# Side-chain replacements in a nanobody against a RelE/ParE family toxin

The site studied here is a largely helical surface on which hydrophobic side chains lie close to charged ones. A binder has to cover the nonpolar parts while accommodating charges of both signs, which are costly to shield from water without a partner. The target is a type II toxin-antitoxin system RelE/ParE family toxin from an Elusimicrobiota bacterium, and the binder is a nanobody of 113 residues. Nothing here comes from a binding experiment; every structure and outcome is a computed prediction.

Target sequence: MFKVIYYVSPRGENFVRDFILSLPEKVGSKVAEHIKYLSLTGPLAKPRYACYLGDKIFELRVSFAHYEPRVLYFFHARGIVLTHGFLKKTRAVPPEEIERAKRIKDGFQ

Starting nanobody: QVQLVESGGGLVQPGRSLRLSCAASGYTGIILSMAWYRQAPGKQRELVASIDYFGIAKYADSVKGRFTISRDNGKNTVYLQMNSLKPEDTAVYYCNVPNRDYWGQGTQVTVSS

Predicted complex (target, then binder):
């Protein structure tokens, strides 16, 4: 079981929590369930649920009720750091989302 | 179907404590928000406390500092620790899942000399 860390910005913002709570309740619940799955599997998460995006950034994949939530994350020590979430509107993860996750990772202790 | 089962109510003297529990059964997913409401005779049902999946709690002004809401996400169970109880806390306490409009049957709390 891997420790899951929700990134909190220097201003106290918890982007993943806020993202989950911004979704319709059942959609947000599905995201939370997939985060739990990720905590149990870590790097062994199946490709259906997790995808490597380069620069040590990974994508947690959720599809439910016509929503495609995504949560980006990276491994740190023996833990998983969730950077932020967004609704995917295109086939590929937008480069700006990957860059945001990379900036968080590069500044993370 | 979600079933909410409250427990822990009773008759206590002022200044004493009670701990309410509410277990959600029949649901295999994650419940993002759980709450306690109360209704005294002749009054409208009022929010006492709520807690989200991440542990962030909100309280009615009348109970701040005396009541603590908590949850066990592994058991889909919410708790209400009620300290320094007053007669005005006398009510039926209801467990609620706000976003799904699920309610328990209620548990009576009576604070009396």
């Amino acid at each position: 079981m891997f420790k899951v860390i929700y990134y909190v910005s220097p201003r106290g913002e918890n982007f993943v929590r806020d993202f989950i709570l911004s979704l319709p309740e059942k959609v947000g619940s599905k995201v939370a369930e997939h985060i739990k799955y990720l905590s149990l599997t870590g790097p062994l998460a199946k490709p259906r649920y997790a995808c490597y995006l380069g620069d040590k950034i990974f994508e947690l994949r959720v599809s439910f009720a016509h929503y495609e939530p995504r949560v980006l994350y990276f491994f740190h020590a023996r833990g998983i750091v969730l950077t932020h979430g967004f609704l995917k509107k295109t086939r590929a993860v937008p480069p700006e989302e990957i860059e945001r996750a990379k900036r968080i990772k590069d500044g993370f202790q | 179907q979600v079933q909410l089962v409250e427990s822990g109510g009773g008759l206590v003297q002022p200044g004493r404590s009670l701990r309410l529990s509410c277990a959600a059964s029949g649901y295999t997913g994650i419940i993002l928000s759980m709450a306690w409401y109360r209704q005294a005779p002749g009054k409208q049902r009022e929010l006492v406390a709520s807690i989200d999946y991440f542990g962030i709690a909100k309280y009615a002004d009348s109970v701040k500092g005396r009541f603590t809401i908590s949850r066990d996400n592994g058991k889909n169970t919410v708790y209400l620790q009620m300290n320094s109880l007053k007669p005005e806390d006398t009510a039926v306490y209801y467990c609620n899942v706000p976003n799904r409009d699920y309610w328990g049957q209620g548990t009576q709390v009576t604070v009396s000399s």

Residues are numbered sequentially along each chain, without an antibody numbering scheme. In the starting model, Ile30 and Leu32 of the nanobody's CDR1 loop lie along the toxin helix that carries Glu25, Gly28, Ser29, Ala32 and Glu33. Phe54 of CDR2 rests against the toxin's Tyr6, Arg17, Ile20 and Leu21, and Arg100 of CDR3 pairs with the toxin's Glu25. All replacements are in the nanobody, and each trial is built on and compared with the baseline, the best design up to that point.

## CDR1 and its neighbours

Trial 1 changes isoleucine 30 to leucine, isoleucine 31 to lysine, tyrosine 53 to valine and phenylalanine 54 to tyrosine. The predicted effect is strongly negative. In the baseline, Ile30 packs against the toxin's Ala32 and Glu33 and Phe54 fills the patch around Ile20, while Ile31 and Tyr53 only graze the target. The variant has no reliable binding pose. Disturbing two well-packed positions at once is a plausible cause, but no single replacement can be blamed.

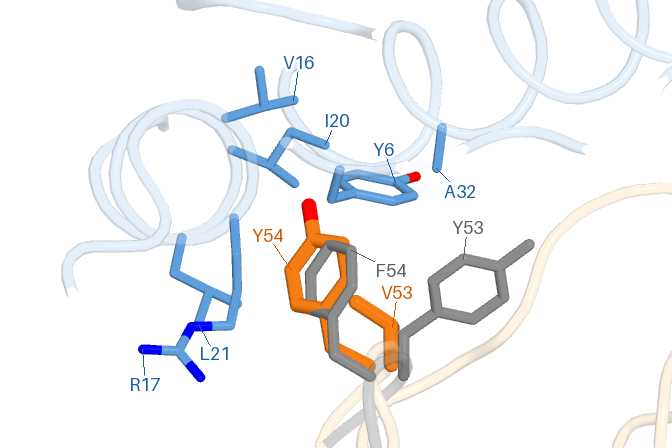
Phenylalanine 54 to tyrosine and tyrosine 53 to valine, laid onto the baseline pose near the toxin's Tyr6, Arg17, Ile20, Leu21 and Ala32, with old side chains gray, new ones orange and target residues blue. Only one of the repeated predictions is pictured each time, with dashes for its possible hydrogen bonds; the text counts only contacts that most of the models share.

Trial 2, tyrosine 27 to asparagine with leucine 32 to arginine, is predicted to destabilize the complex severely. Tyr27 is peripheral, whereas Leu32 nestles among the toxin's Ile20, Glu25, Gly28 and Ser29 and makes a backbone hydrogen bond to Glu25. A long, charged side chain probably fits this spot poorly, although the variant cannot be placed well enough to check.

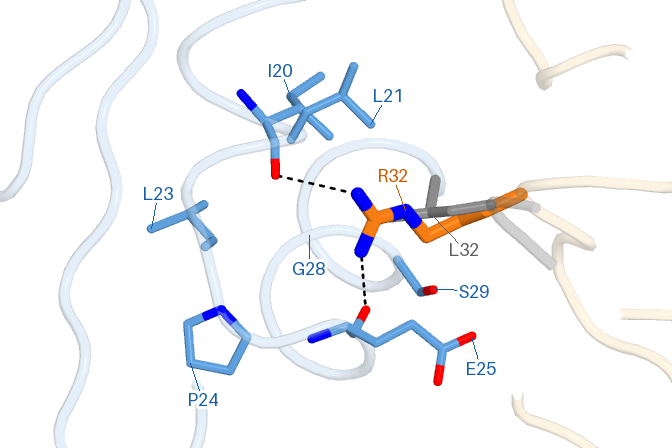
Leucine 32 to arginine, with the toxin's Ile20, Glu25, Gly28 and Ser29.

Trial 3 replaces tyrosine 27 with serine and isoleucine 30 with arginine, and is predicted to be highly deleterious. The binding pose is again uncertain. Arginine could in principle pair with the toxin's Glu33, but it may be a poor substitute for a compact, branched side chain lying over Ala32. The change at position 27 may also contribute.

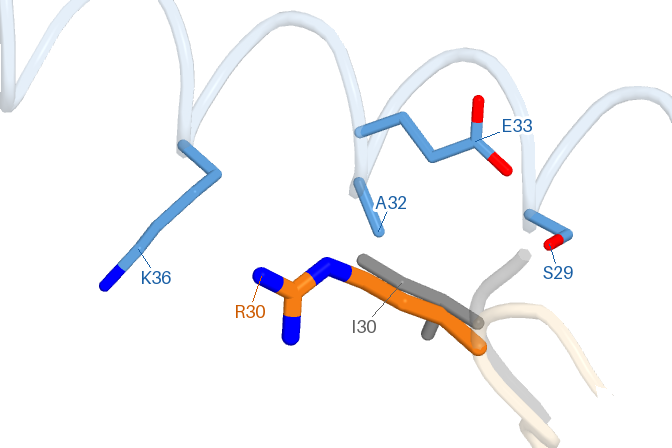
Isoleucine 30 to arginine, beside the toxin's Ser29, Ala32, Glu33 and Lys36.

Trial 4 combines isoleucine 30 to glutamate, leucine 32 to phenylalanine, phenylalanine 54 to valine and asparagine 99 to serine. A large negative effect is predicted, and no dependable pose emerges. The set would bring an acid near the toxin's Glu33, add bulk against Gly28, shrink the cover over Ile20 and Leu21, and shorten a side chain touching Glu25. These possible costs cannot be separated.

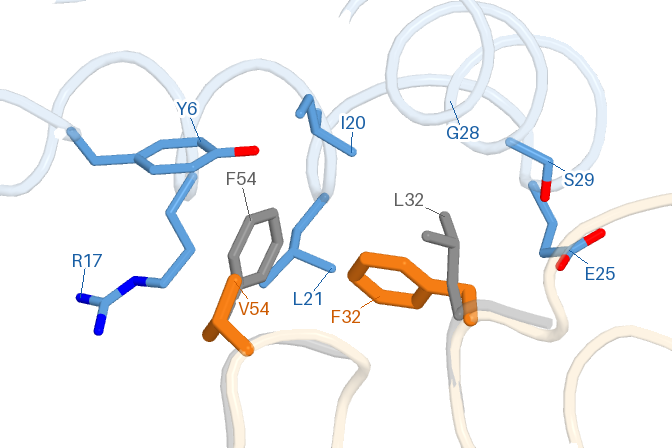
Leucine 32 to phenylalanine and phenylalanine 54 to valine, laid onto the baseline pose with the toxin's Tyr6, Ile20, Leu21, Glu25 and Gly28.

## Around the toxin's Leu21 and Arg17

Trial 5 changes serine 33 to tyrosine and asparagine 99 to arginine. The pair is predicted to be beneficial and becomes the baseline. Ser33 has no persistent contact, whereas Tyr33 reaches the toxin's Leu21, packing against it and hydrogen bonding to its backbone. Arg99 lies against the toxin's Glu25, as Asn99 does. Added coverage of Leu21 and a positive charge near Glu25 are both reasonable sources of the gain.

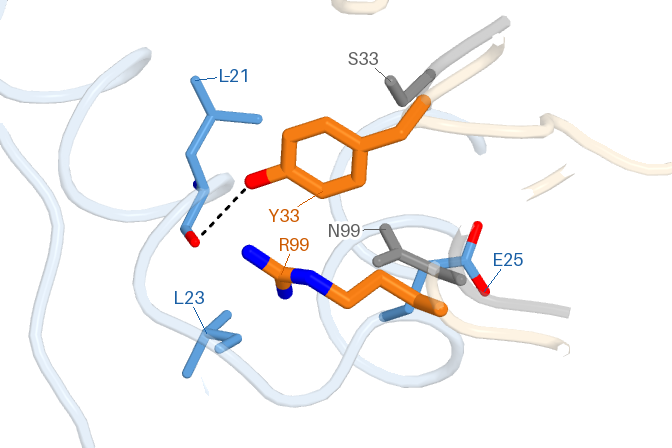
Asparagine 99 to arginine and serine 33 to tyrosine, near the toxin's Leu21, Leu23 and Glu25.

Trial 6 makes the replacements isoleucine 31 to asparagine, leucine 32 to tyrosine, aspartate 52 to leucine and tyrosine 53 to serine. Together they are predicted to destabilize the complex greatly, leaving no trustworthy pose. Ile31 and Tyr53 make only glancing contacts in the baseline, and Asp52 touches the toxin's Leu21. As in trials 2 and 4, a larger residue takes the place of Leu32, which suggests, without proving, that room there is limited.

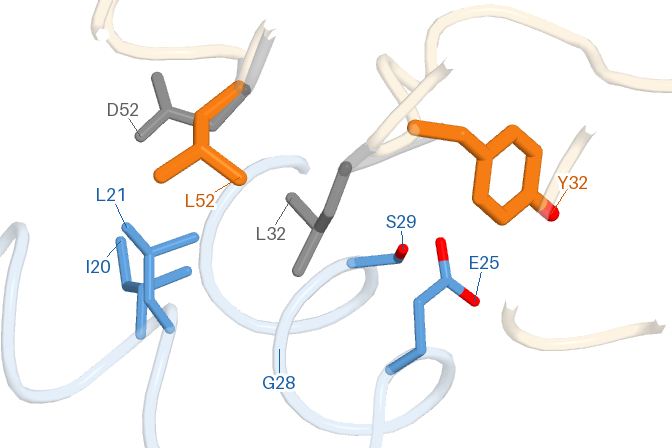
Leucine 32 to tyrosine and aspartate 52 to leucine, laid onto the baseline pose by the toxin's Ile20, Leu21, Glu25, Gly28 and Ser29.

Trial 7 changes only aspartate 52 to valine. The predicted effect is positive, and the replacement is carried forward. The contacts do not explain this, since Asp52 packs against the toxin's Leu21 and Val52 has no lasting contact. One possibility is that an acid without a charged partner is unfavorable beside a hydrophobic residue.

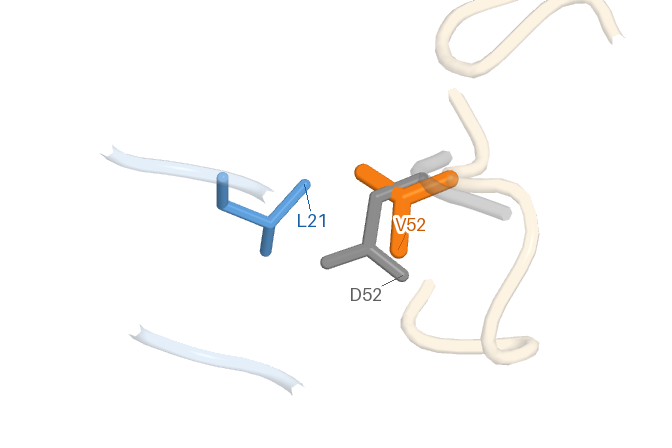
Aspartate 52 to valine, next to the toxin's Leu21.

Trial 8 changes tyrosine 27 to aspartate, tyrosine 33 to isoleucine, valine 52 back to aspartate and isoleucine 56 to tyrosine. This set is predicted to stabilize the complex and forms the new baseline. Asp52 touches the toxin's Leu21 again and now also makes a salt bridge with Arg17, against which Tyr56 packs in place of isoleucine. Asp27 and Ile33 have no steady contacts. Elsewhere, Leu32 gains contact with Leu21 and Arg99 hydrogen bonds to the Leu21 backbone, while hydrogen bonds from the Ile30 backbone to the toxin's Glu33 and from Arg100 to its Ser29 are lost. Having a charged partner may be what makes Asp52 acceptable here, but the gain belongs to the whole set.

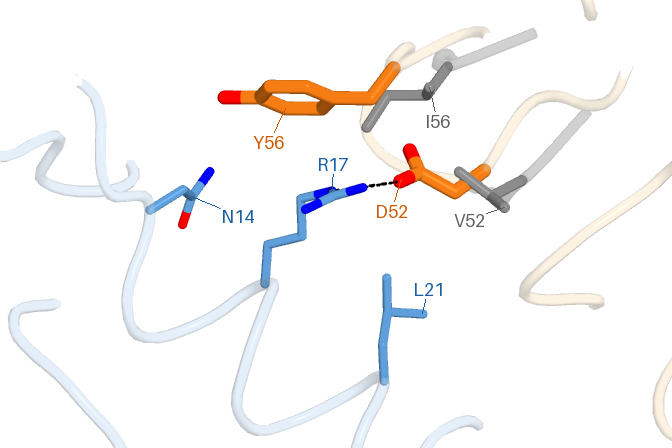
Isoleucine 56 to tyrosine and valine 52 to aspartate, with the toxin's Asn14, Arg17 and Leu21.

In trial 9, phenylalanine 54 to isoleucine is predicted to be deleterious. Ile54 still meets the toxin's Tyr6 and Arg17 but no longer reaches Ile20 or Leu21. Tyr53 picks up contact with Ile20 and Tyr56 hydrogen bonds to the toxin's Asn14, apparently without making up the loss. Hydrophobicity alone seems insufficient at this position.

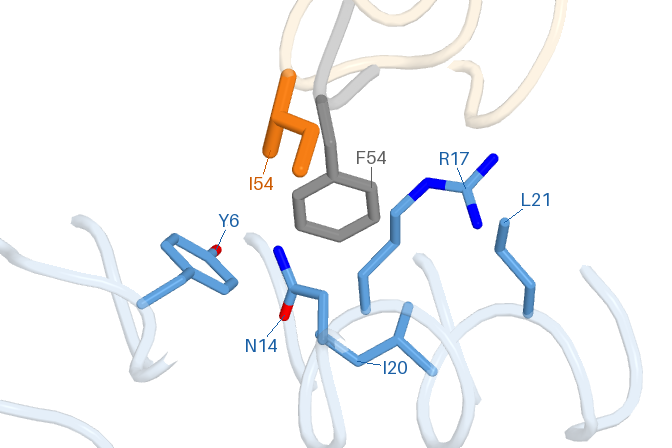
Phenylalanine 54 to isoleucine, among the toxin's Tyr6, Asn14, Arg17, Ile20 and Leu21.

Trial 10 changes phenylalanine 54 to tyrosine, and the predicted effect is negative. The new hydroxyl allows a hydrogen bond to the toxin's Tyr6, and the ring keeps its contacts with Tyr6 and Arg17, but it leaves Ile20 and Leu21. That nonpolar packing appears to be worth more than the added bond.

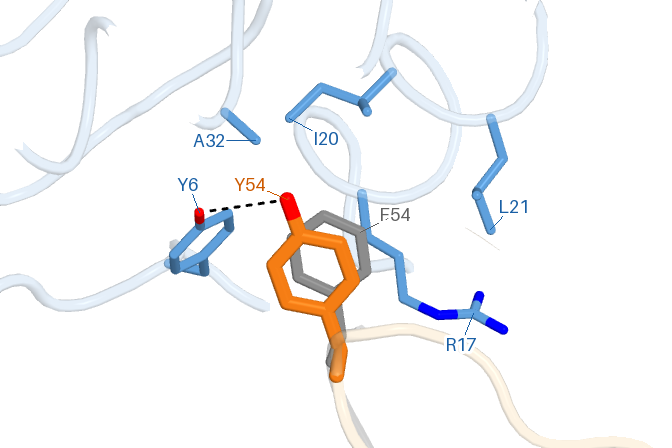
Phenylalanine 54 to tyrosine, with the toxin's Tyr6, Arg17, Ile20 and Leu21.

Trial 11, isoleucine 33 to tyrosine, is predicted to destabilize the complex. Tyr33 packs against the toxin's Leu21, which Ile33 does not, so the contacts offer no explanation. Tyrosine is part of a beneficial pair in trial 5, but there it replaces serine and has different neighbours.

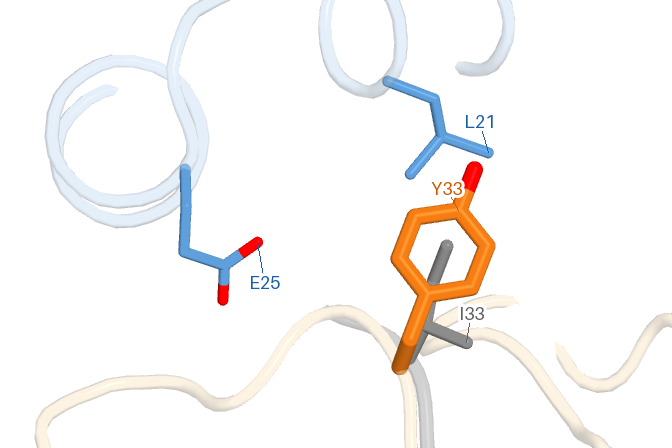
Isoleucine 33 to tyrosine, near the toxin's Leu21 and Glu25.

## Flanking positions in the three loops

Trial 12 changes glycine 29 to tyrosine, tyrosine 53 to phenylalanine, tyrosine 56 to asparagine and arginine 99 to tyrosine. The combination is predicted to be strongly deleterious. Like glycine, Tyr29 only brushes the toxin's Ser29 and Glu33, and Phe53 loses a faint contact with Ala32. Asn56 stays against the toxin's Arg17 and Tyr99 against Glu25, but the hydrogen bond from position 99 to the Leu21 backbone disappears. The Asp52 salt bridge and the contact of Leu32 with Leu21 also go, suggesting a general loosening around Arg17 and Leu21.

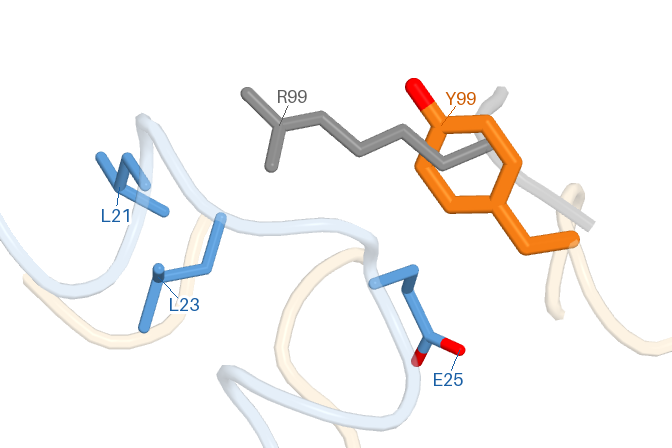
Arginine 99 to tyrosine, beside the toxin's Leu21, Leu23 and Glu25.

For trial 13, glycine 29 to phenylalanine with tyrosine 56 to asparagine, the predicted effect is negative. Phe29 makes new contacts with the toxin's Lys26, Ser29, Lys30 and Phe64, Ile30 gains packing against Ser29, and Asn56 remains against Arg17. More contact thus does not ensure a better design. Losing the ring over Arg17 or the backbone flexibility of glycine may outweigh it.

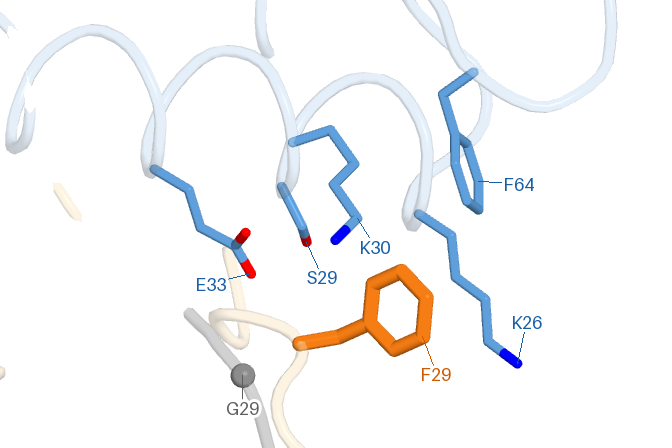
Glycine 29 to phenylalanine, with the toxin's Lys26, Ser29, Lys30 and Phe64.

Trial 14 changes aspartate 27 to tyrosine, tyrosine 53 to phenylalanine, tyrosine 56 to aspartate and arginine 99 to phenylalanine. Marked destabilization is predicted. Asp56 forms a salt bridge with the toxin's Arg17, Tyr27 grazes Ser29 and Glu33, and Phe53 has no stable contact. Phe99 lies against the toxin's Glu25 but cannot hydrogen bond through its side chain. Trials 12 and 14 share Phe53, an aromatic residue at 99 and the loss of Tyr56, and any of these could be responsible.

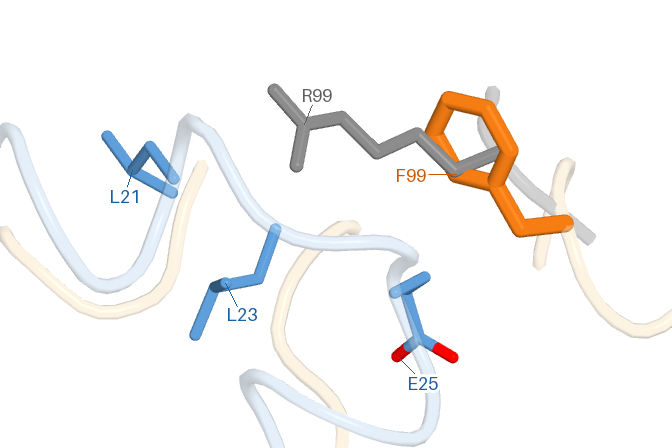
Arginine 99 to phenylalanine, near the toxin's Leu21, Leu23 and Glu25.

## Charge near the toxin's Glu25, Arg17 and Glu33

Trial 15, arginine 99 to asparagine, is predicted to be neutral, and the baseline is retained. Asn99 keeps the contact with the toxin's Glu25 and loses the hydrogen bond to the Leu21 backbone. Neither that bond nor the positive charge appears important in this background.

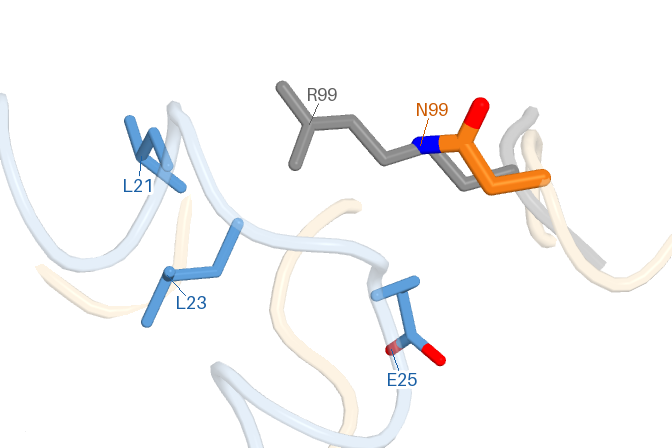
Arginine 99 to asparagine, with the toxin's Leu21, Leu23 and Glu25.

Trial 16 changes arginine 100 to glutamate, with essentially no predicted effect, so Arg100 stays. Its salt bridge with the toxin's Glu25 gives way to a close approach of like charges, which would normally be unfavorable. However, Arg99 now pairs with Glu25 and may compensate.

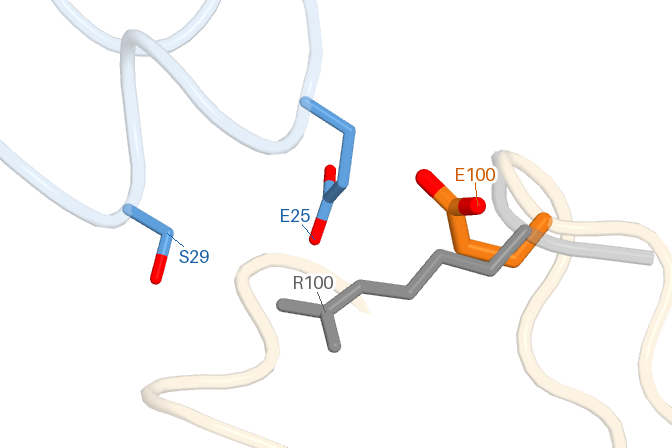
Arginine 100 to glutamate, beside the toxin's Glu25 and Ser29.

In trial 17, phenylalanine 54 to aspartate has a strongly negative predicted effect. Asp54 touches the toxin's Arg17 without forming a salt bridge and gives up Tyr6, Ile20 and Leu21, although Tyr53 gains contact with Leu21. Every single replacement of Phe54 loses its packing against Ile20 and Leu21, and this one probably costs most because it also brings a charge to a largely nonpolar patch.

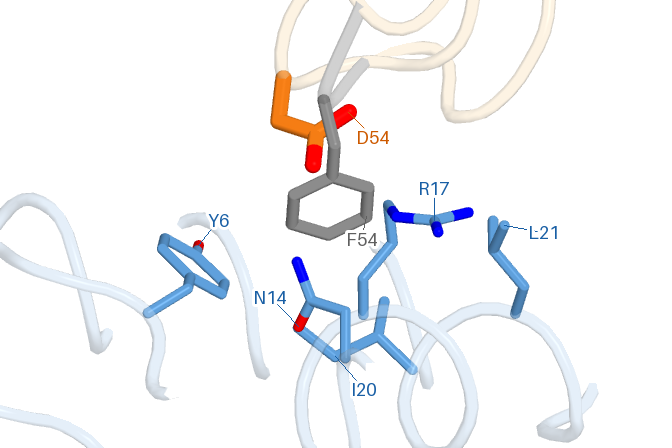
Phenylalanine 54 to aspartate, among the toxin's Tyr6, Arg17, Ile20 and Leu21.

Trial 18 replaces arginine 99 with lysine and is predicted to leave stability about unchanged; the baseline stands. Like asparagine, lysine rests against the toxin's Glu25 without bonding to the Leu21 backbone, supporting the view that this bond is dispensable.

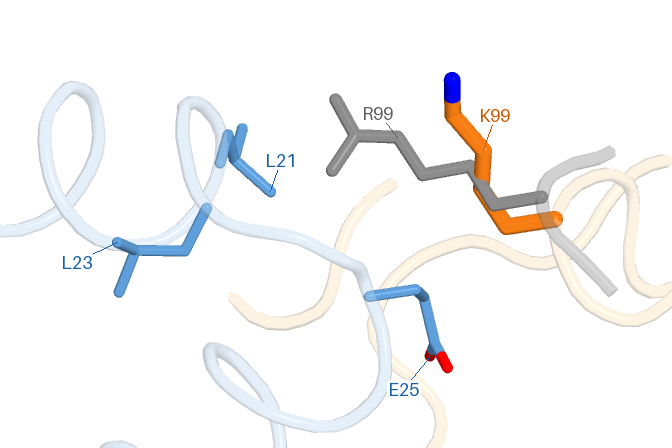
Arginine 99 to lysine, near the toxin's Leu21, Leu23 and Glu25.

Trial 19 pairs glycine 29 to glutamate with isoleucine 30 to asparagine, and is predicted to be highly deleterious. Asn30 keeps the backbone hydrogen bond to the toxin's Ser29 and adds hydrogen bonds to the Ser29 backbone and Lys36, but no longer packs against Glu33. Glu29 sits close to that same acidic residue, and Arg100 approaches the toxin's Lys26, another like charge. Leu32 also loses contact with Ser29, and Phe54 with Leu21. Repulsion and poorer packing probably outweigh the new bonds.

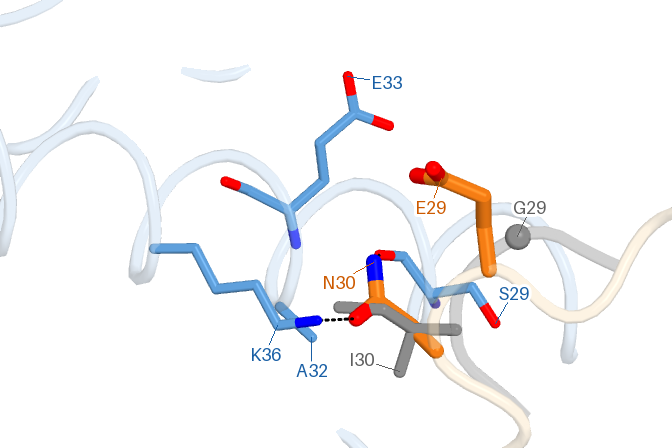
Isoleucine 30 to asparagine and glycine 29 to glutamate, with the toxin's Ser29, Ala32, Glu33 and Lys36.

## The resulting interface

The best design overall is the one from trial 8. It differs from the start by tyrosine 27 to aspartate, serine 33 to isoleucine, isoleucine 56 to tyrosine and asparagine 99 to arginine. Their combined predicted effect is strongly positive, and the interface is modelled with confidence.

Final nanobody: QVQLVESGGGLVQPGRSLRLSCAASGDTGIILIMAWYRQAPGKQRELVASIDYFGYAKYADSVKGRFTISRDNGKNTVYLQMNSLKPEDTAVYYCNVPRRDYWGQGTQVTVSS

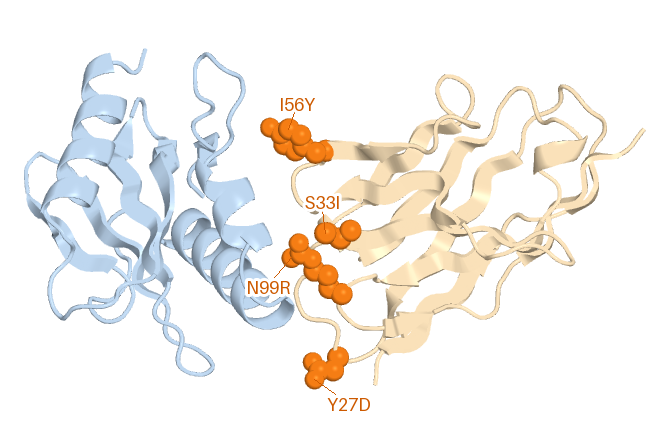
The whole final complex, with the toxin pale blue, the nanobody pale orange and the side chains that differ from the start as orange spheres.

The predictions favor a hydrophobic core formed by nanobody positions 30, 32 and 54. The evidence is clearest at 54, where phenylalanine spans the toxin's Tyr6, Arg17, Ile20 and Leu21 and outperforms isoleucine, tyrosine and aspartate. Ile30 and Leu32 supply aliphatic packing and backbone hydrogen bonds along the toxin helix from Glu25 to Glu33. Every variant that alters either is predicted to be far worse, though neither is ever replaced alone.

Around this core, the predictions favor tyrosine at 56 against the toxin's Arg17, and aspartate at 52 when it can pair with that arginine, both on the evidence of combined changes. Isoleucine is preferred to tyrosine at 33 in the final background. The edge facing the toxin's Glu25 is more tolerant: arginine, lysine and asparagine serve about equally at 99, and 100 accepts glutamate when Arg99 is present.

The changes to avoid, on these predictions, are charged or bulkier residues in the core and any exchange of its nonpolar packing for extra hydrogen bonds. Replacing Gly29 or placing an aromatic residue at 99 also warrants caution, since each appears only in deleterious combinations.